# Tuning a nanobody against a bacterial response regulator

The target is a bacterial two-component system response regulator: MSTEGKKKVLVVEDNPIFSKMLKARLMSAGFEVIIEEDGLTGYNTALKAEPDVILLDLMLPRMDGHKVCRLLKFSSKFQNVPVIILTSRDLEEDAELAKKNGADAFVVKTTRTDVLMGVINTLLSKAELKKNAV

The starting nanobody, numbered sequentially along its chain, is: QVQLQESGGGLVQSGGSLRLSCAASRNILLFITMGWYRQAPGNQRELVASIRISGRTDYVDSVKGRFTISRDIAENTVYLQMNSLNPEDTAVYYCKGKSFLGGEWDEYWGKGTQVTVSS

This is the structural model for those sequences.
């Protein structure tokens, strides 16, 4: 159970079966969850909702997830907001590009839910330390 | 932090088999790739076999059909089954993991395990 305001997760994912399952699991873990289905609406929602962490698919219609990640991380507002690439692609080239664009982790969608939760919690803790250091 | 520990090396006669294990201190699904490398005296460390996070595997030509990389996700362990060993397989075998977490690429190496194949 979240104490003061649940941590907010933005999920940018166009597959409704996967996003619905992921939302349910994140809500069971105590998160508030927002789903967006394309890169542009995902970016605009990040600006308005100020999520604590963003799960971002690379394979999005119209604006690919690499571009979304780059746009988010160039904004001073989101430099300390973790962006986790969560995708069905497993190529090292995609993970290297995600790093260049400022992503904080790269996770394949076949990953078990408990592992994904561990990644989210690790990055949320790291983001809290960055806030305190600034 | 992340530690990789190899085991299963030893002395074996030509034609024999060994199974190497690499136990990870963290969940192996955090690694984009894991793999086995080997280094014989006087040589550069070379890739032997790798396994991607998806489960797909790759092998250097000299070991195809003889070596099999596999993993046990529940045990956080990657294996290298080595069959039909010959003296040219003699080397120190290293486990490697490559991850991207916390905004950084990290490469982790085990300390190595010696494999010696006698003629």

All structures and shifts in binding described here come from computation, not experiment.

## p.Thr33Asp + p.Arg52Tyr

In the nanobody, Thr33 of CDR1 hydrogen-bonds to target Glu92, and Arg52 of CDR2 forms a salt bridge with target Asp90. The variant underperforms in silico, so the starting design remains the baseline. No reliable pose emerges, but adding negative charge and removing positive charge beside acidic residues is plausibly unfavorable.

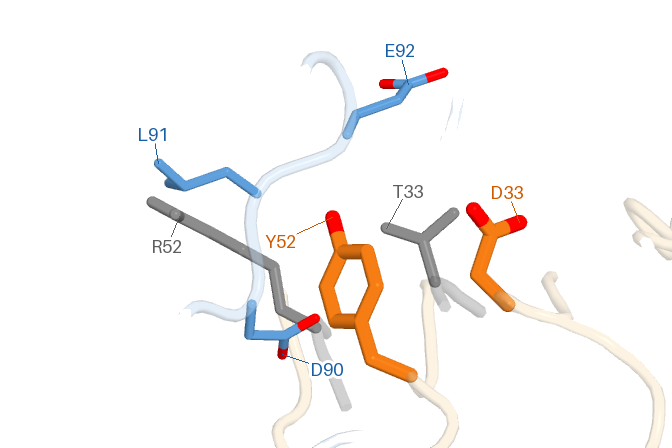
p.Thr33Asp + p.Arg52Tyr, with old side chains in gray, new ones in orange, and target Asp90, Leu91 and Glu92 in blue. Throughout, dashed lines are the polar contacts of just the one model drawn; a bond that most other predictions lack is treated as absent in the text.

## p.Leu30Asn + p.Ile32Glu

CDR1 residues Leu30 and Ile32 rest against target Val115 and Phe106, respectively. Predicted affinity falls, and both mutations are dropped. The binding mode is uncertain, though polar side chains probably suit this hydrophobic surface poorly.

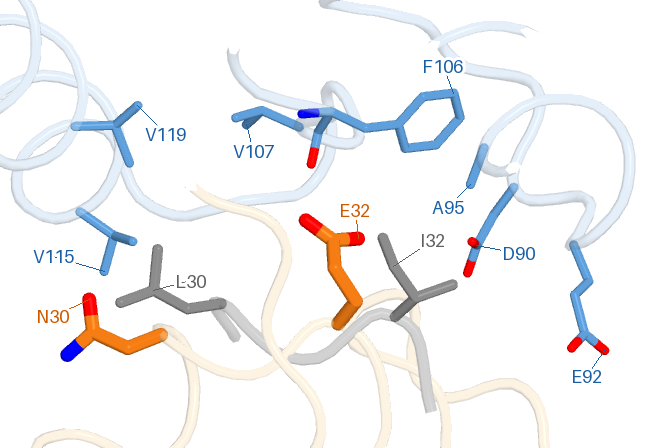
p.Leu30Asn + p.Ile32Glu near target Phe106, Val107, Val115 and Val119.

## p.Ser54Gly

Ser54 in CDR2 touches and hydrogen-bonds to target Asp90. Predicted affinity is essentially unchanged, and serine stays. Glycine bonds to Asp90 through its backbone, which may compensate for the missing side chain. Elsewhere, binder Lys98 loses its salt bridge to target Glu96.

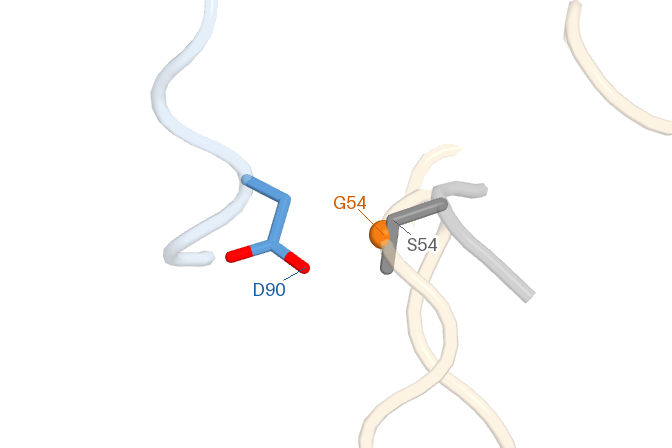
p.Ser54Gly beside target Asp90.

## p.Phe100Met + p.Leu101Lys

In CDR3, Phe100 lies against target Lys99 and Ala103 through Phe106, pairing its backbone with the last of these. Binder Leu101 meets target Leu123. The combination is expected to reduce affinity and is set aside. With no dependable pose, the cause could be the lost aromatic ring, the charge introduced at a hydrophobic contact, or both.

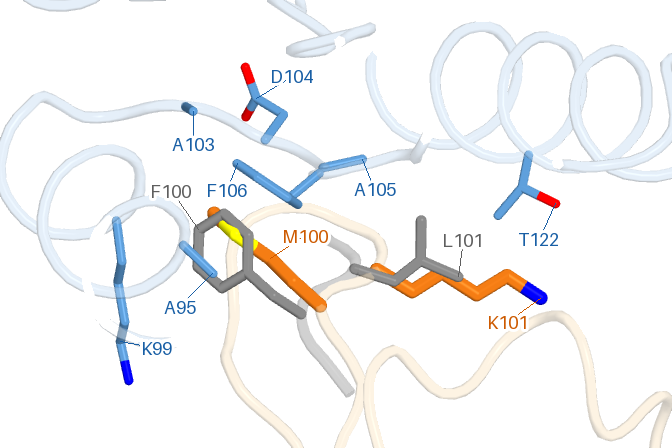
p.Phe100Met + p.Leu101Lys with target Lys99, Ala103 through Phe106, and Thr122.

## p.Trp105Phe

Trp105 in CDR3 leans on Ala95, Glu96 and Lys99 of a target helix. This variant outperforms the baseline in silico and replaces it.

Phenylalanine touches the same residues, suggesting that a smaller ring suffices. The contacts do not explain the gain, however: binder Ile32 leaves target Phe106, and binder Thr33 and Phe100 lose their hydrogen bonds to the target.

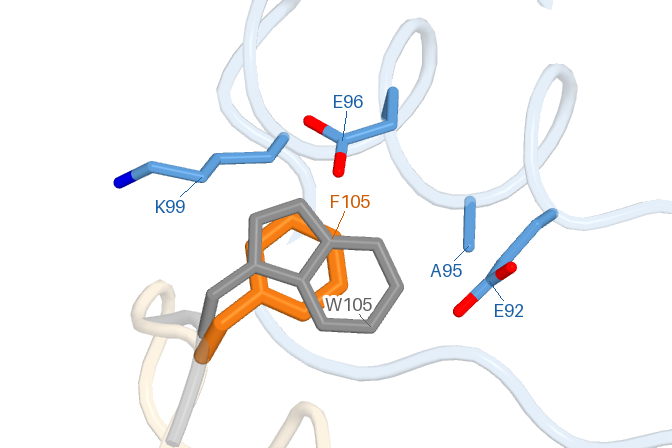
p.Trp105Phe against target Glu92, Ala95, Glu96 and Lys99.

## p.Gly103Ala

The backbone of CDR3 Gly103 hydrogen-bonds to target Lys99 and Asp104. With alanine, predicted affinity falls, so glycine is retained. Those bonds disappear, leaving only glancing contact with target Lys99 and Lys126, and binder Glu104 loses its salt bridge to target Lys99. Even a methyl group may crowd this spot or disfavor the loop's shape.

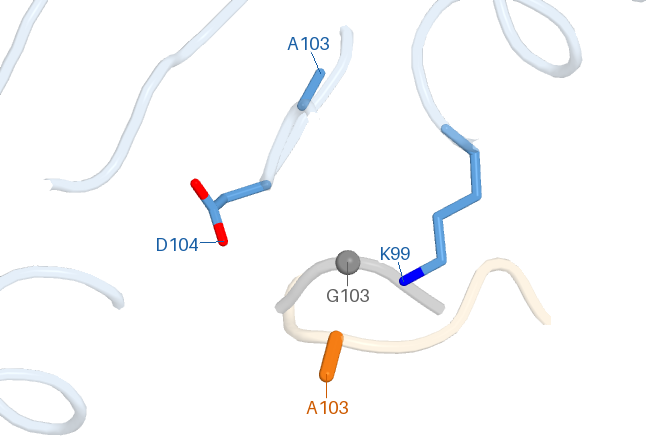
p.Gly103Ala next to target Lys99, Ala103 and Asp104.

## p.Ile53Gly + p.Leu101Ala

Ile53 in CDR2 contacts target Val108, while Leu101 in CDR3 contacts target Leu123. The variant performs about level with the baseline in silico and is not adopted.

Gly53 only grazes target Asp90 and Thr110, and Ala101 skims the target around Val119 and Leu123. Binder Phe100 regains its backbone bond to target Phe106, perhaps offsetting the lost packing.

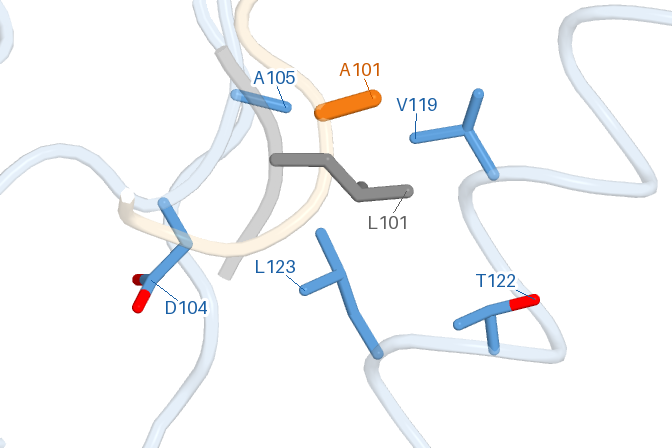
p.Leu101Ala facing target Asp104, Ala105, Val119, Thr122 and Leu123.

## p.Asn27Tyr

Asn27 in CDR1 sits against target Val115. Predicted affinity hardly moves, and the baseline stands. Tyrosine additionally reaches target Thr111 and Arg112, while binder Leu30 gains target Val107 and Val119. Binder Leu29 trades target Val115 for Val108, and binder Arg52 loses its salt bridge to target Asp90, so gains and losses may cancel.

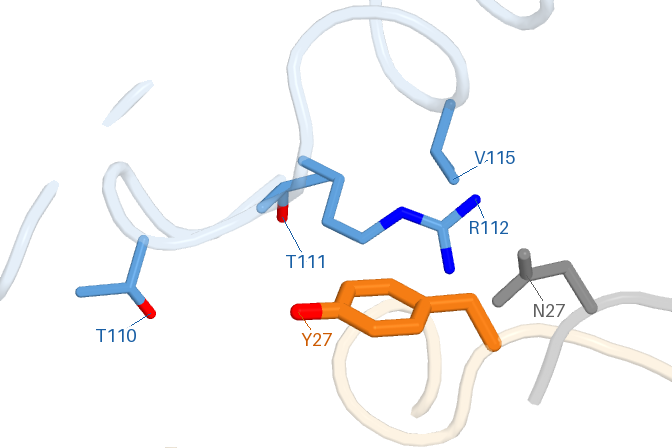
p.Asn27Tyr alongside target Thr110, Thr111, Arg112 and Val115.

## p.Thr33Lys + p.Ser54Thr

In the current baseline, CDR1 Thr33 has no stable target contact, and CDR2 Ser54 hydrogen-bonds to target Asp90. Predicted affinity rises, and both mutations join p.Trp105Phe in the baseline.

Lys33 forms a salt bridge with target Glu92, while Thr54 preserves serine's contacts. Charge complementarity is a likely reason, consistent with the earlier Asp33 variant, although neither mutation is tested alone.

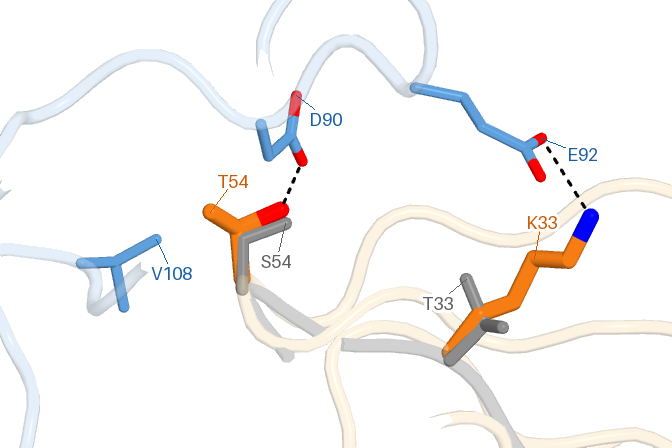
p.Thr33Lys + p.Ser54Thr with target Asp90, Glu92 and Val108.

## p.Lys98Asn + p.Gly103Arg

In CDR3, Lys98 forms salt bridges with target Glu92 and Glu96, and the Gly103 backbone bonds to target Lys99 and Asp104. The variant underperforms badly in silico and is discarded. It cannot be placed with confidence. Asparagine removes a complementary charge, and arginine probably fits poorly where even alanine is disfavored.

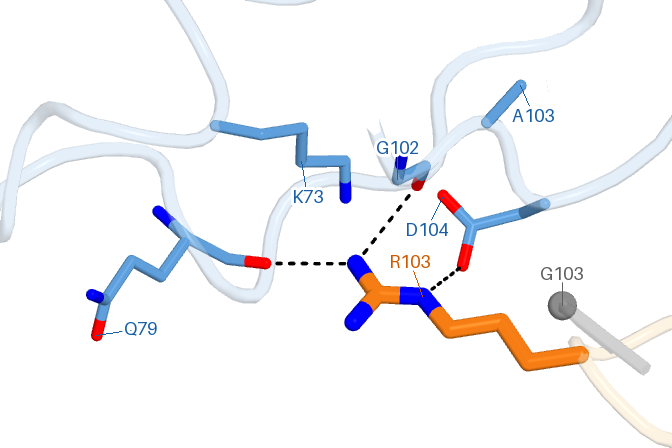
p.Gly103Arg near target Lys73, Gln79, Gly102, Ala103 and Asp104.

## p.Phe100Tyr + p.Phe105Tyr

Both CDR3 rings touch target Lys99. Phe100 also covers target Ala103, Ala105 and Phe106, and Phe105 covers target Ala95 and Glu96. Adding the hydroxyls is expected to reduce affinity sharply, so the phenylalanines remain. No trustworthy pose shows why, but burying a hydroxyl can cost both space and hydration.

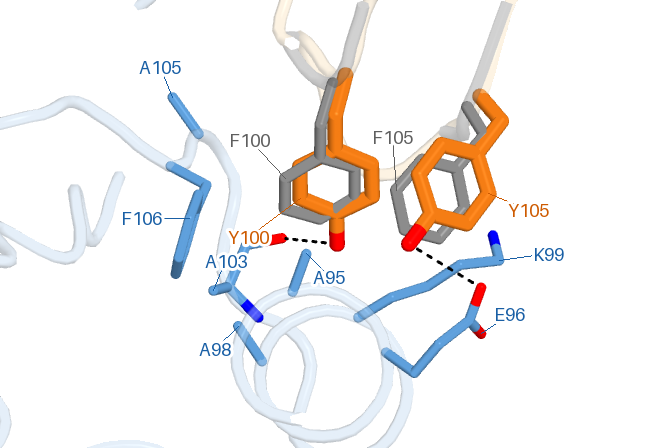
p.Phe100Tyr + p.Phe105Tyr among target Ala95, Glu96, Lys99, Ala103 and Phe106.

## p.Phe100Tyr + p.Leu101Gln

Binder Phe100 again starts between target Lys99 and Phe106, with its CDR3 neighbor Leu101 against target Leu123. Predicted affinity falls steeply, leaving the baseline as it is.

Tyr100 keeps the ring's contacts and hydrogen-bonds to the backbone of target Ala103, and binder Arg56 gains a salt bridge to target Asp90. Gln101 merely brushes target Asp104, Ala105, Val119 and Thr122. The new bonds may not repay the cost of putting polar groups on a largely nonpolar surface.

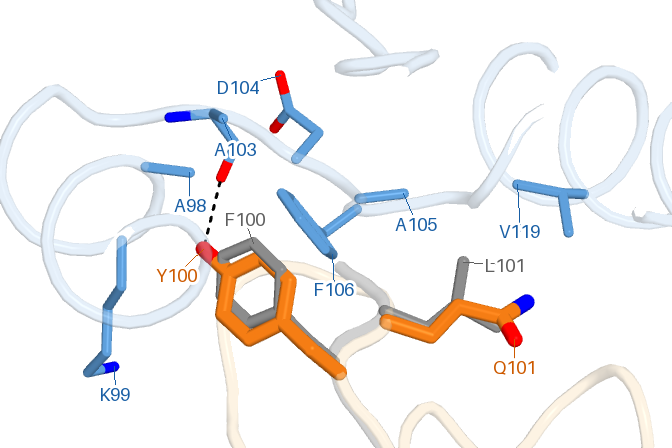
p.Phe100Tyr + p.Leu101Gln with target Lys99, Ala103 through Phe106, and Val119.

## p.Thr54Tyr + p.Leu101Lys

Thr54 in CDR2 hydrogen-bonds to target Asp90, and Leu101 in CDR3 touches target Leu123. In silico, this pair underperforms by a wide margin and is not kept. Its pose is unresolved. Tyrosine may be too bulky, and both variants carrying Lys101 fare poorly, hinting that charge is unwelcome there.

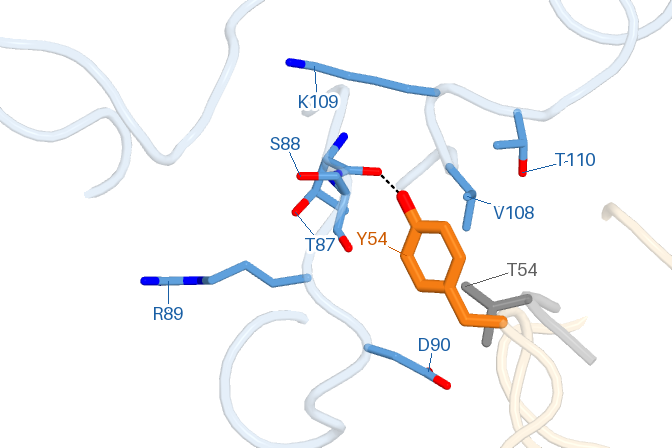
p.Thr54Tyr near target Ser88, Asp90, Val108 and Thr110.

## p.Ile53Ser + p.Leu101Ile

CDR2 Ile53 rests on target Val108, and CDR3 Leu101 on target Leu123. Together, the mutations are expected to enhance affinity greatly, and both enter the baseline.

Ser53 still touches target Val108, while Ile101 shifts to target Val119. In CDR1, Leu30 gains target Val107 and Val119, and Ile32 recovers target Phe106, although Leu29 loses target Arg112 and Val115. The pair may seat the loops more snugly on the hydrophobic surface, but their contributions cannot be separated.

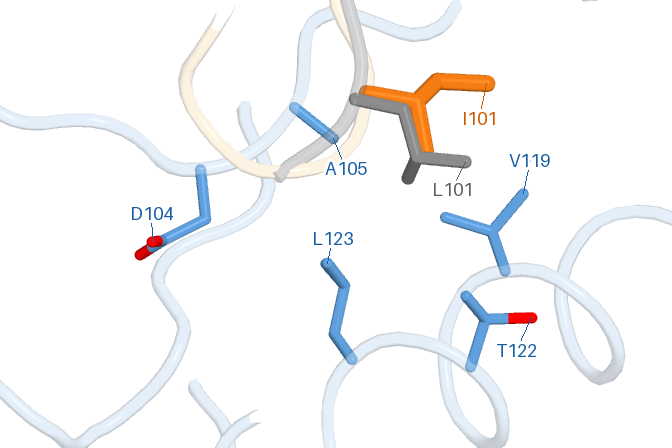
p.Leu101Ile facing target Asp104, Ala105, Val119, Thr122 and Leu123.

## p.Ile32Asn + p.Thr54Ser

Ile32 in CDR1 contacts target Phe106, and Thr54 in CDR2 hydrogen-bonds to target Asp90. Predicted affinity falls far below the baseline's, so neither mutation is carried forward.

Ser54 keeps threonine's contacts, and Asn32 exchanges packing for a hydrogen bond to the backbone of target Phe106. Binder Leu29 gains target Val115 as binder Asn27 loses it, and binder Leu30 leaves target Val107 and Val119. Looser hydrophobic packing in CDR1 is a plausible cause, though the serine may contribute.

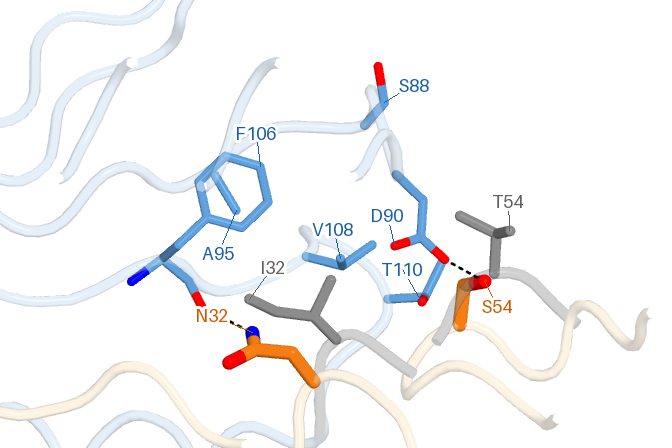
p.Ile32Asn + p.Thr54Ser with target Asp90, Ala95, Phe106 and Val108.

## The final design and what the target wants

The best design carries p.Thr33Lys + p.Ile53Ser + p.Ser54Thr + p.Leu101Ile + p.Trp105Phe. It far outperforms the starting nanobody in silico, with a confidently modelled interface.

Its sequence is: QVQLQESGGGLVQSGGSLRLSCAASRNILLFIKMGWYRQAPGNQRELVASIRSTGRTDYVDSVKGRFTISRDIAENTVYLQMNSLNPEDTAVYYCKGKSFIGGEFDEYWGKGTQVTVSS

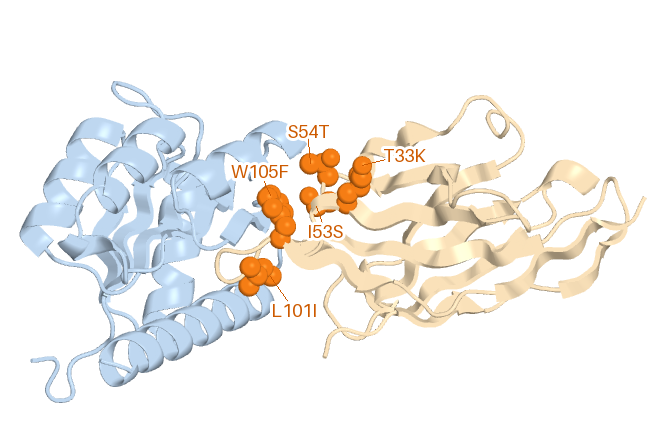
The final complex, with the target in pale blue, the binder in pale orange, and side chains that differ from the start as orange spheres.

The predictions favor a hydrophobic center. Binder Leu29, Leu30, Ile32, Phe100 and Ile101 cover the target strand from Ala105 to Val108 and nearby Val115 and Val119. Against the target helix at Ala95, binder position 105 does better with phenylalanine than tryptophan.

Around that center, they favor binder Lys33 and Lys98 opposite the acidic patch of target Glu92 and Glu96, and a small residue such as Thr54 beside target Asp90. Binder Gly102 and Gly103 pair their backbones with target Asp104, while binder Glu104 complements target Lys99.

The predictions disfavor a side chain at binder position 103. Judging from paired mutations, they also argue against polar replacements at binder positions 30, 32, 100 and 101, and against losing positive charge near the target's acids. An extra hydrogen bond does not necessarily make up for lost hydrophobic fit.